# Changes to a minibinder against nucleoside triphosphate pyrophosphatase

The target was nucleoside triphosphate pyrophosphatase.

Target sequence: MCAVTSLLLASASPARLATLRAAGLDPAVLVSAVDEPAVVERYGVTDAEDVCLVLAKAKAEDVAANDERPEDALILGCDSVLAFDGQVFGKPASAQEATERWRAMRGRSGVLHTGHWLIDDRDEGSGATIGGVASVTVHFADVSDAEIEAYVATGEPLAVAGAFTIDGLGGAFVTGVEGDHHAVVGVSLPLLRDLVREAGVVWTDLWASRG

Starting binder sequence: ENRRIRGLKRLRIKYKNRSFIADLIPLGSSEGSVFVEIRIGDEDDEDEYLRFKIEDDDELEEKIRKAIEEYLDR

A model of the two together, with the target as the first chain:
């Protein structure tokens, strides 16, 4: 009988869940209900790193306050935004916005930031709360208008921060990344390892919790 | 620089026989900048918070205590 350390993912993102599962974790999922504009206003933040960090915090805290949450877990909140051209972008609000963003982005570069917030909600845990931001430079191909229209028509860019993927249909439109590519997908595995270590958890014990 | 841990820090601040937990969130690009969040209500008003930014963390605990004092004595 092994002790089980479990992760509770406060995210609806299939890509985050898939990334964690590929790394040997099997998190429970509880989707947060956060008024993101209200959170950004509450903290008065404008920089992309601060925005994604406070949103990740709010998502983790919302789940931690949910009485129906799986108990005795490490809770992880995440949020991703693209810093481009002095602006901070989440998911596009419309196909038109996604198209306009791609016309601006093609042949250029931006920085994808993913905020992480970990709450130690374990019965025997310290109650530690710690966050971090992983930042990745992303280089976009010089895609044609026809390629942009076809990509937007798939709907994929509407579902993701920055209007692109590296692990999906958008992968052909990204010429390179500088930094942890897991963060671009939605969660940085090495940063998460650092965060759980700050809570006194050895990464590989998260594997054993599902073995 | 591609991954940065931004640890939340907690301080216990005493004022007038009450004890408050101040969460210190390292926001902003300026070294020493911190965002302070304190549940300021009593046990019956658990949703009341005091929130403010400190630009310079010199004498941080005293600045927080003063903010609590000003809020409660208003």
């Amino acid at each position: 009988m092994c002790a089980v350390t479990s992760l509770l993912l406060a995210s609806a993102s299939p890509a985050r869940l898939a990334t964690l599962r590929a790394a040997g974790l099997d998190p429970a999922v509880l989707v947060s209900a956060v008024d993101e504009p209200a959170v950004v206003e509450r903290y008065g933040v404008t920089d992309a790193e601060d925005v994604c960090l406070v949103l990740a915090k709010a998502k983790a805290e919302d789940v931690a306050a949910n009485d129906e949450r799986p108990e005795d877990a490490l809770i992880l909140g995440c949020d991703s935004v693209l810093a481009f051209d002095g602006q901070v972008f989440g998911k596009p609000a419309s196909a038109q916005e996604a198209t306009e963003r791609w016309r601006a982005m093609r042949g250029r570069s931006g920085v994808l930031h993913t905020g992480h917030w970990l709450i130690d909600d374990r019965d025997e845990g310290s109650g530690a709360t710690i966050g971090g931001v992983a930042s990745v430079t992303v280089h976009f191909a010089d895609v044609s208008d026809a390629e942009i229209e076809a990509y937007v028509a798939t709907g994929e860019p509407l579902a993701v921060a920055g209007a692109f993927t590296i692990d999906g249909l958008g992968g052909a439109f990204v010429t390179g990344v500088e930094g942890d590519h897991h963060a671009v997908v939605g969660v940085s595995l090495p940063l998460l390892r650092d965060l759980v270590r700050e809570a006194g958890v050895v990464w590989t014990d998260l594997w054993a919790s599902r073995g | 620089e591609n991954r940065r841990i931004r640890g939340l820090k907690r301080l216990r601040i005493k004022y007038k026989n009450r004890s408050f937990i101040a969460d210190l969130i390292p926001l902003g690009s300026s070294e020493g900048s911190v965002f302070v969040e304190i549940r300021i209500g009593d046990e019956d008003d658990e949703d009341e918070y005091l929130r403010f930014k400190i630009e310079d963390d010199d004498e941080l605990e005293e600045k927080i205590r003063k903010a609590i004092e000003e809020y409660l004595d208003r």

All structures and binding outcomes here were computed predictions, and none was measured experimentally.

1. The first variant carried Ser30Phe, in a binder loop where serine had made no lasting contact with the target. Computed binding went up, and the change was kept. Phe30 only grazed the target's Tyr43, Gly44 and Val45, while binder Ser29 gained a hydrogen bond to target Asp50, and binder Ile5 and Leu27 lost some packing. The loop may have settled differently, but the contacts offered no clear explanation.

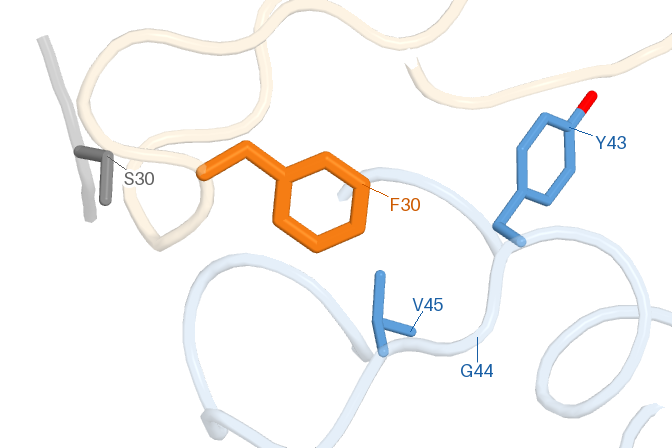
Ser30Phe near target Tyr43, Gly44 and Val45 (blue), with the old side chain (gray) overlaid on the pose of the new one (orange). Each close-up shows one of several predicted models, with close polar atoms joined by dashes; some don't hold up in repeat predictions, and the text doesn't count them.

2. Arg3Tyr replaced an arginine in the binder's first strand that lay against target Pro190 and Leu191 and formed a salt bridge with Asp194. The variant was predicted to bind worse and was set aside. Tyrosine touched those residues plus Ala134 and hydrogen-bonded to Asp194, while binder Ser29 lost its hydrogen bond. The extra packing perhaps did not repay the lost charge pair in this design.

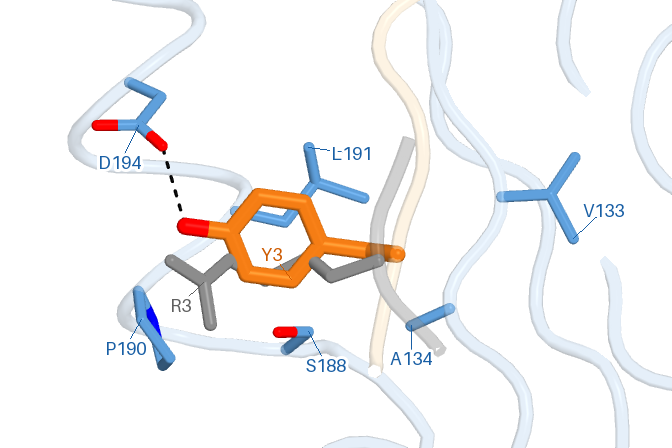
Arg3Tyr with target Ala134, Pro190, Leu191 and Asp194.

3. Arg4Thr+Gly7Arg altered the same strand, where Arg4 shared a backbone hydrogen bond with target Val133 and Gly7 had no consistent partner. The pair was predicted to stabilize the complex and gave the new best design so far. Thr4 preserved the backbone bond, and Arg7 formed a salt bridge with Glu198 on a target helix. That bridge was a plausible contributor, although neither change was tested alone.

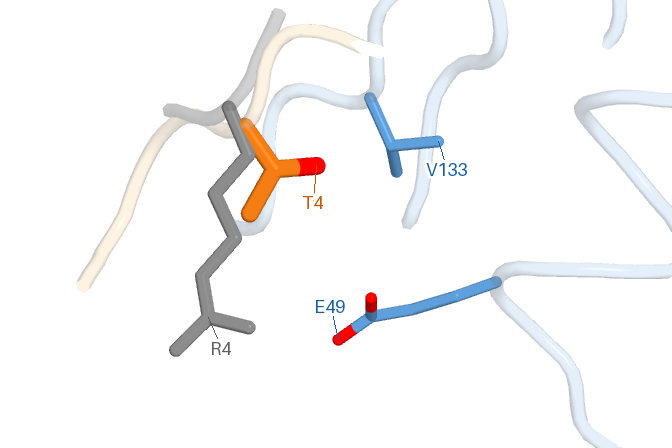
Arg4Thr with target Glu49 and Val133.

4. Glu37Ile, in the binder's fourth strand, removed a glutamate that touched and hydrogen-bonded to target Tyr43, paired with Lys57 and sat near the like-charged Glu61. Computed binding went down. Isoleucine rested against target Arg42 and Tyr43, but a hydrocarbon side chain could supply neither the hydrogen bond nor the salt bridge, which probably outweighed any relief from repulsion.

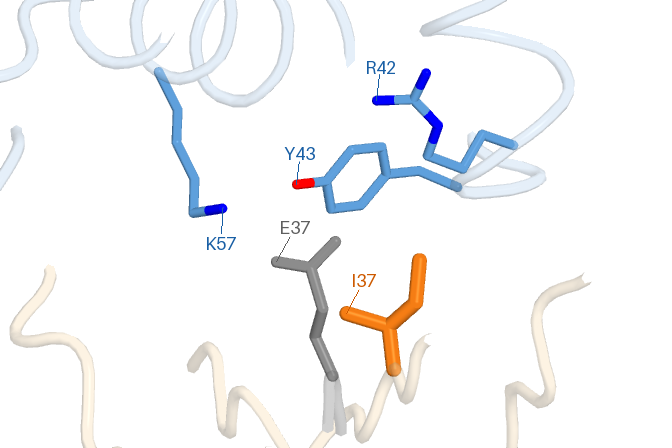
Glu37Ile with target Arg42, Tyr43 and Lys57.

5. Next came Arg3Leu+Leu8Asp. Binder Arg3 had contacted target Ala134 and Leu191 and paired with Asp194, while Leu8, in a loop, had leaned on target Trp117 and Thr129. This variant was far inferior by the score. Leu3 retained the packing without the salt bridge, and Asp8 still met Trp117 and now hydrogen-bonded to Thr129. Losing the polar link to Asp194, placing a charge against tryptophan, or both could have been responsible.

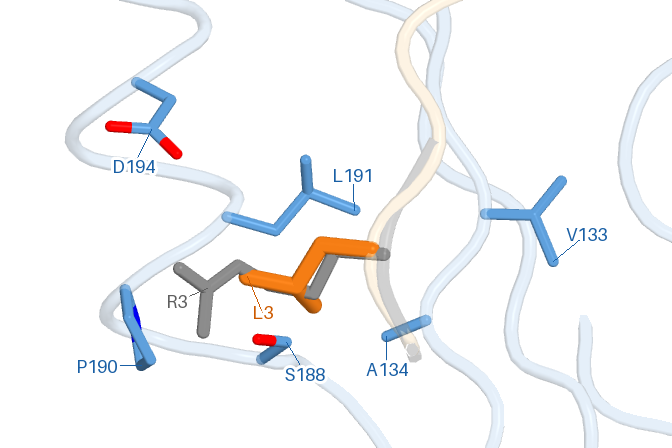
Arg3Leu with target Ala134, Pro190, Leu191 and Asp194.

6. Arg6Glu reversed the charge of a first-strand residue that bridged to target Glu49 and Asp50, lay along Leu53 and shared a backbone hydrogen bond with Gly131. Computed binding went down sharply. Of these contacts, Glu6 kept only the backbone bond. The likely cause was the loss of the salt bridges and packing, with a negative side chain now near an acidic patch.

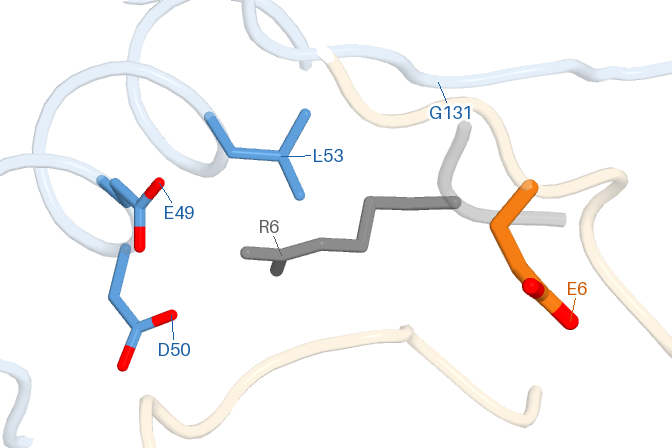
Arg6Glu with target Glu49, Asp50, Leu53 and Gly131.

7. Asn2Thr+Ile25Asp changed a loop residue whose backbone bonded to target Ser135 and a third-strand residue that rested on target Lys57. The variant was predicted to bind far worse. It could not be placed reliably on the target, so no new contacts could be read. Aspartate generally suits strands poorly and may have disturbed the packing at position 25, but the two changes could not be separated.

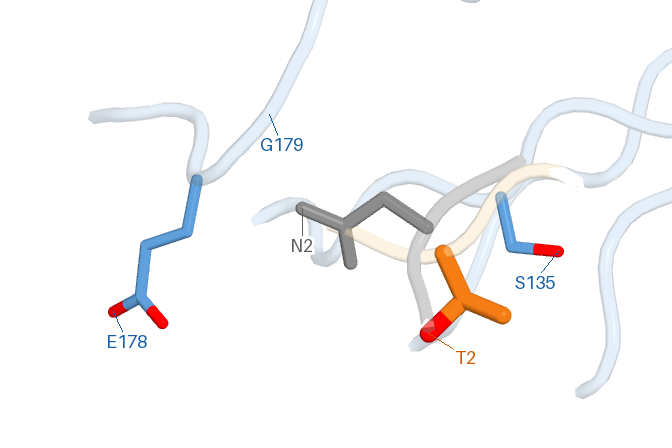
Asn2Thr with target Ser135, Glu178 and Gly179.

8. Leu27Met exchanged a loop leucine nestled among target Tyr43, Asp50 and Val54. The change was predicted to destabilize the complex. Methionine kept Asp50 and Val54 but touched Val45 in place of Tyr43. Binder Arg6 also lost its bridge to Asp50, and binder Glu37 its packing against Tyr43. The branched leucine seemed to fit this spot better than a longer, more flexible chain.

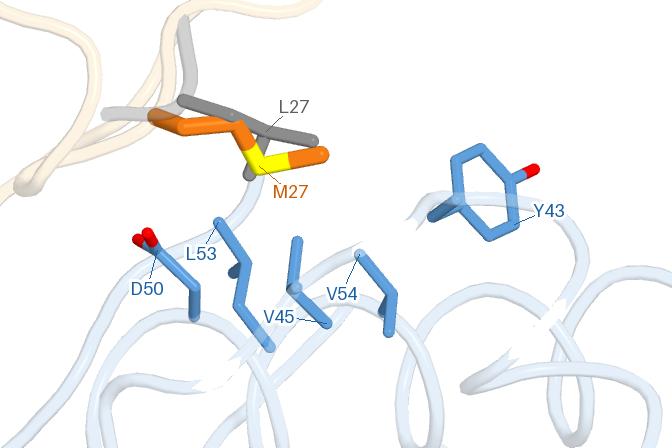
Leu27Met with target Tyr43, Val45, Asp50 and Val54.

9. Glu37Asp shortened the binder side chain that reached target Tyr43 and Lys57, while preserving its charge. The result was inferior by the score. Aspartate only brushed both residues, forming neither the hydrogen bond nor the salt bridge. Negative charge alone was apparently insufficient without glutamate's reach.

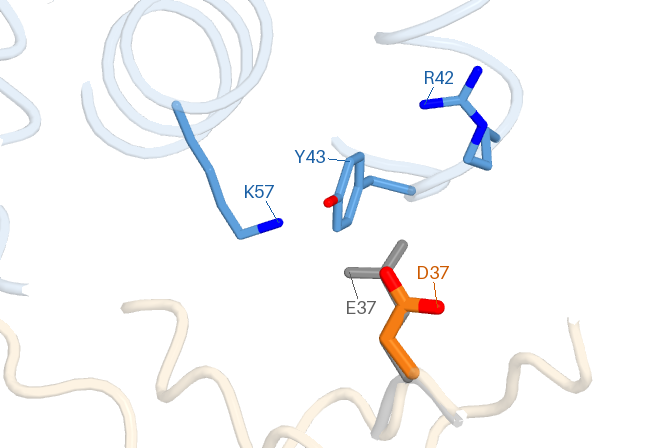
Glu37Asp with target Arg42, Tyr43 and Lys57.

10. Leu27Lys+Gly28Gln replaced the leucine touching target Tyr43, Asp50 and Val54, along with the glycine whose backbone hydrogen-bonded to Asp50. Computed binding fell steeply, and no dependable arrangement of the complex emerged. Lysine may have brought charge into a partly hydrophobic site, or glutamine may have restricted a loop shape that glycine allowed.

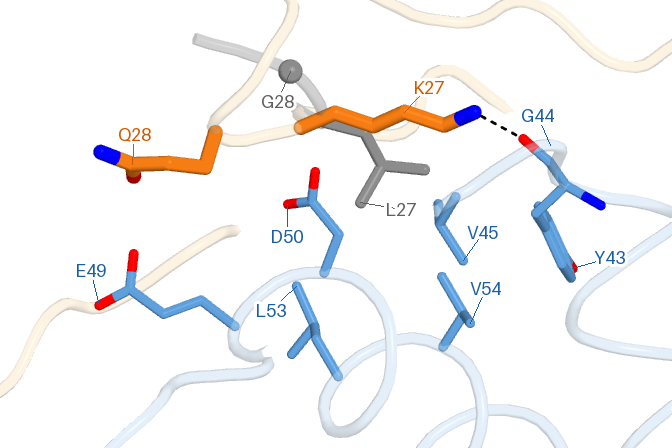
Leu27Lys+Gly28Gln with target Tyr43, Val45, Asp50 and Val54.

11. Leu8Ala trimmed the binder side chain lying on target Trp117 and Thr129. This variant was predicted to bind worse. Alanine still touched Trp117 but no longer reached Thr129, suggesting that leucine's bulk helped cover this part of the target's sheet.

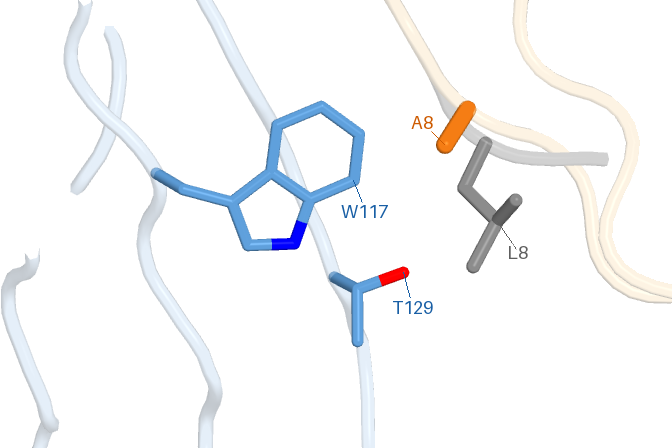
Leu8Ala with target Trp117 and Thr129.

12. Leu27Asp changed only the leucine beside target Tyr43, Asp50 and Val54. It was predicted to destabilize the complex greatly, and the binder's placement became uncertain. Judging from the earlier structure, aspartate would have removed hydrophobic packing and set a negative charge next to Asp50. Together with the methionine result, this suggested that both shape and nonpolar character mattered.

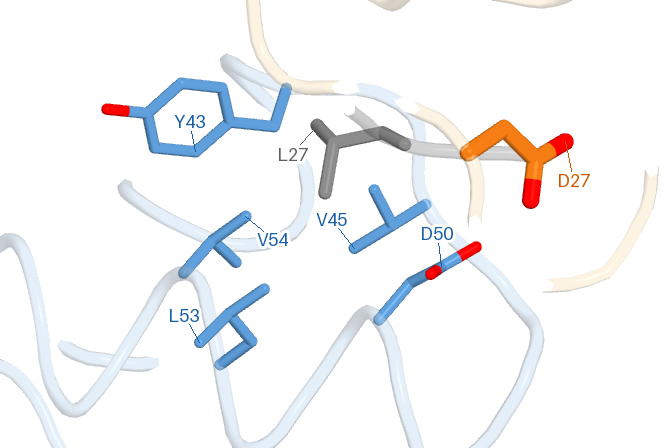
Leu27Asp with target Tyr43, Asp50 and Val54.

13. In Thr4Tyr+Ile25Glu, the outgoing threonine had bonded through its backbone to target Val133, and the isoleucine had contacted target Lys57. The variant was far inferior by the score, with no trustworthy binding geometry. Either change could have been the cause, though this second large drop with an acid at position 25 hinted that nonpolar packing there mattered more than a possible charge pair with Lys57.

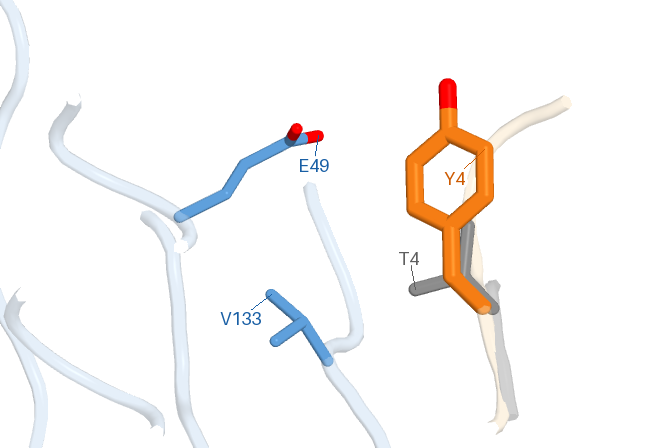
Thr4Tyr with target Glu49 and Val133.

14. Glu37Phe put an aromatic ring in place of the glutamate bonded to target Tyr43 and Lys57. Computed binding went down by a large margin. Like isoleucine, phenylalanine lay against target Arg42 and Tyr43 and gave up the polar contacts. That loss probably contributed again, but the contacts did not explain why this drop was larger.

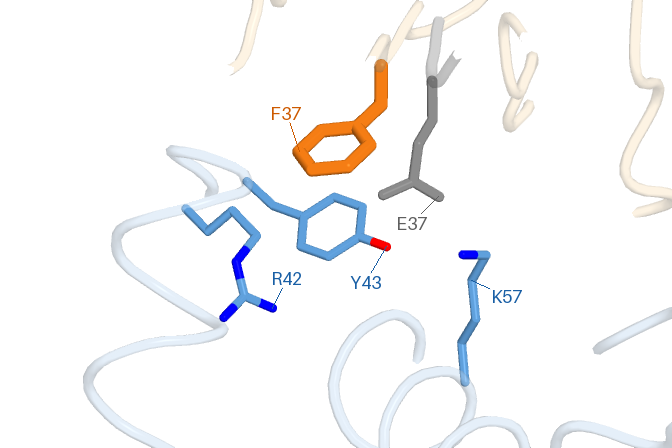
Glu37Phe with target Arg42, Tyr43 and Lys57.

15. Ile5Val took one carbon from a first-strand side chain that touched target Leu195. The variant was predicted to bind worse. Valine still reached Leu195, while binder Glu37 lost its packing against target Tyr43. The smaller residue may have filled the space less well, although its own contacts did not show this.

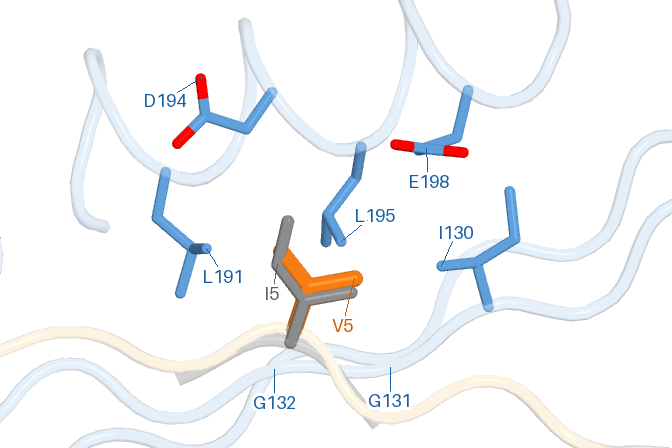
Ile5Val with target Ile130, Leu191, Asp194 and Leu195.

16. Arg3Tyr was made again, now in a design containing Thr4 and Arg7, where Arg3 touched target Ala134 and Leu191 and paired with Asp194. Computed binding went up, making this the best design so far. Tyrosine again spread over Ala134, Pro190, Leu191 and Asp194, hydrogen-bonding to the aspartate. Binder Asn2 and Arg7 gained contacts with target Gly179 and Ile130, respectively, while binder Glu37 lost its contacts with target Tyr43 and its proximity to Glu61. Only Arg4Thr+Gly7Arg distinguished this from the second variant. Perhaps Arg7's bridge to target Glu198 made a nearby charge pair at position 3 dispensable.

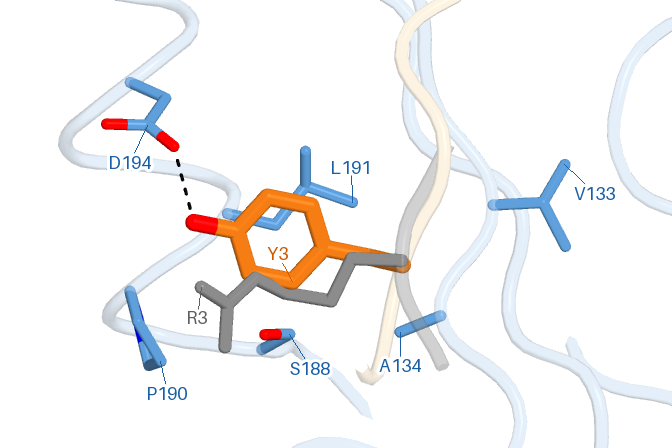
Arg3Tyr with target Ala134, Pro190, Leu191 and Asp194.

17. Ile25Val+Glu37Asn altered the isoleucine resting on target Tyr43 and Lys57 and the glutamate paired with that lysine. The combination was predicted to destabilize the complex strongly. Val25 kept only Lys57, Asn37 made no persistent contact, and binder Leu27 lost target Tyr43 and Val54. Reduced packing and the missing salt bridge may both have contributed.

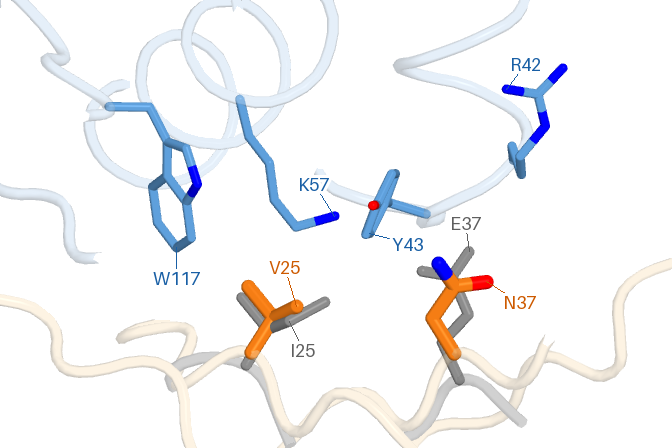
Ile25Val+Glu37Asn with target Arg42, Tyr43, Lys57 and Trp117.

The best design overall was the sixteenth variant, carrying Arg3Tyr+Arg4Thr+Gly7Arg+Ser30Phe. It was predicted to bind far better than the starting design, with a confidently modelled interface.

Final binder sequence: ENYTIRRLKRLRIKYKNRSFIADLIPLGSFEGSVFVEIRIGDEDDEDEYLRFKIEDDDELEEKIRKAIEEYLDR

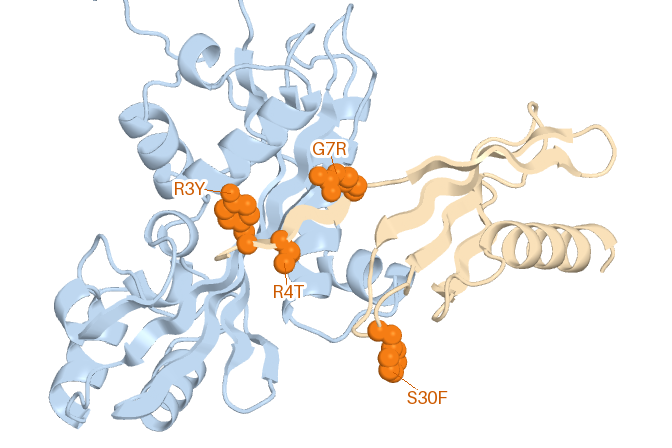
The final complex, with the target pale blue, the binder pale orange and the side chains that differ from the start as orange spheres.

Against this target, the predictions favored a binder strand paired with the target's sheet, through backbone bonds from binder positions 2, 4 and 6 to target Ser135, Val133 and Gly131. Along that strand, they favored arginines facing acidic residues: Arg6 for target Glu49 and Asp50, and probably Arg7 for Glu198. Isoleucine at 5 and leucine at 8 supplied nonpolar bulk against target Ile130 and Trp117. Tyrosine at 3 was preferred only once Thr4 and Arg7 were present, so a rejected change could merit retesting after its neighbors changed.

Around target Tyr43, Val54 and Lys57, the predictions favored the binder's branched hydrophobic Ile25 and Leu27, with Glu37 long enough to pair with the lysine. Binder Phe35 also lay against Tyr43, and the Gly28 backbone bonded to target Asp50, while Phe30 was favored despite little direct contact. The predictions argued against reversing the charge at 6, shrinking the side chains at 5 or 8, making 37 shorter or nonpolar, and putting methionine or aspartate at 27. Less certainly, because these came only in paired changes, they also argued against lysine at 27 and acids at 25.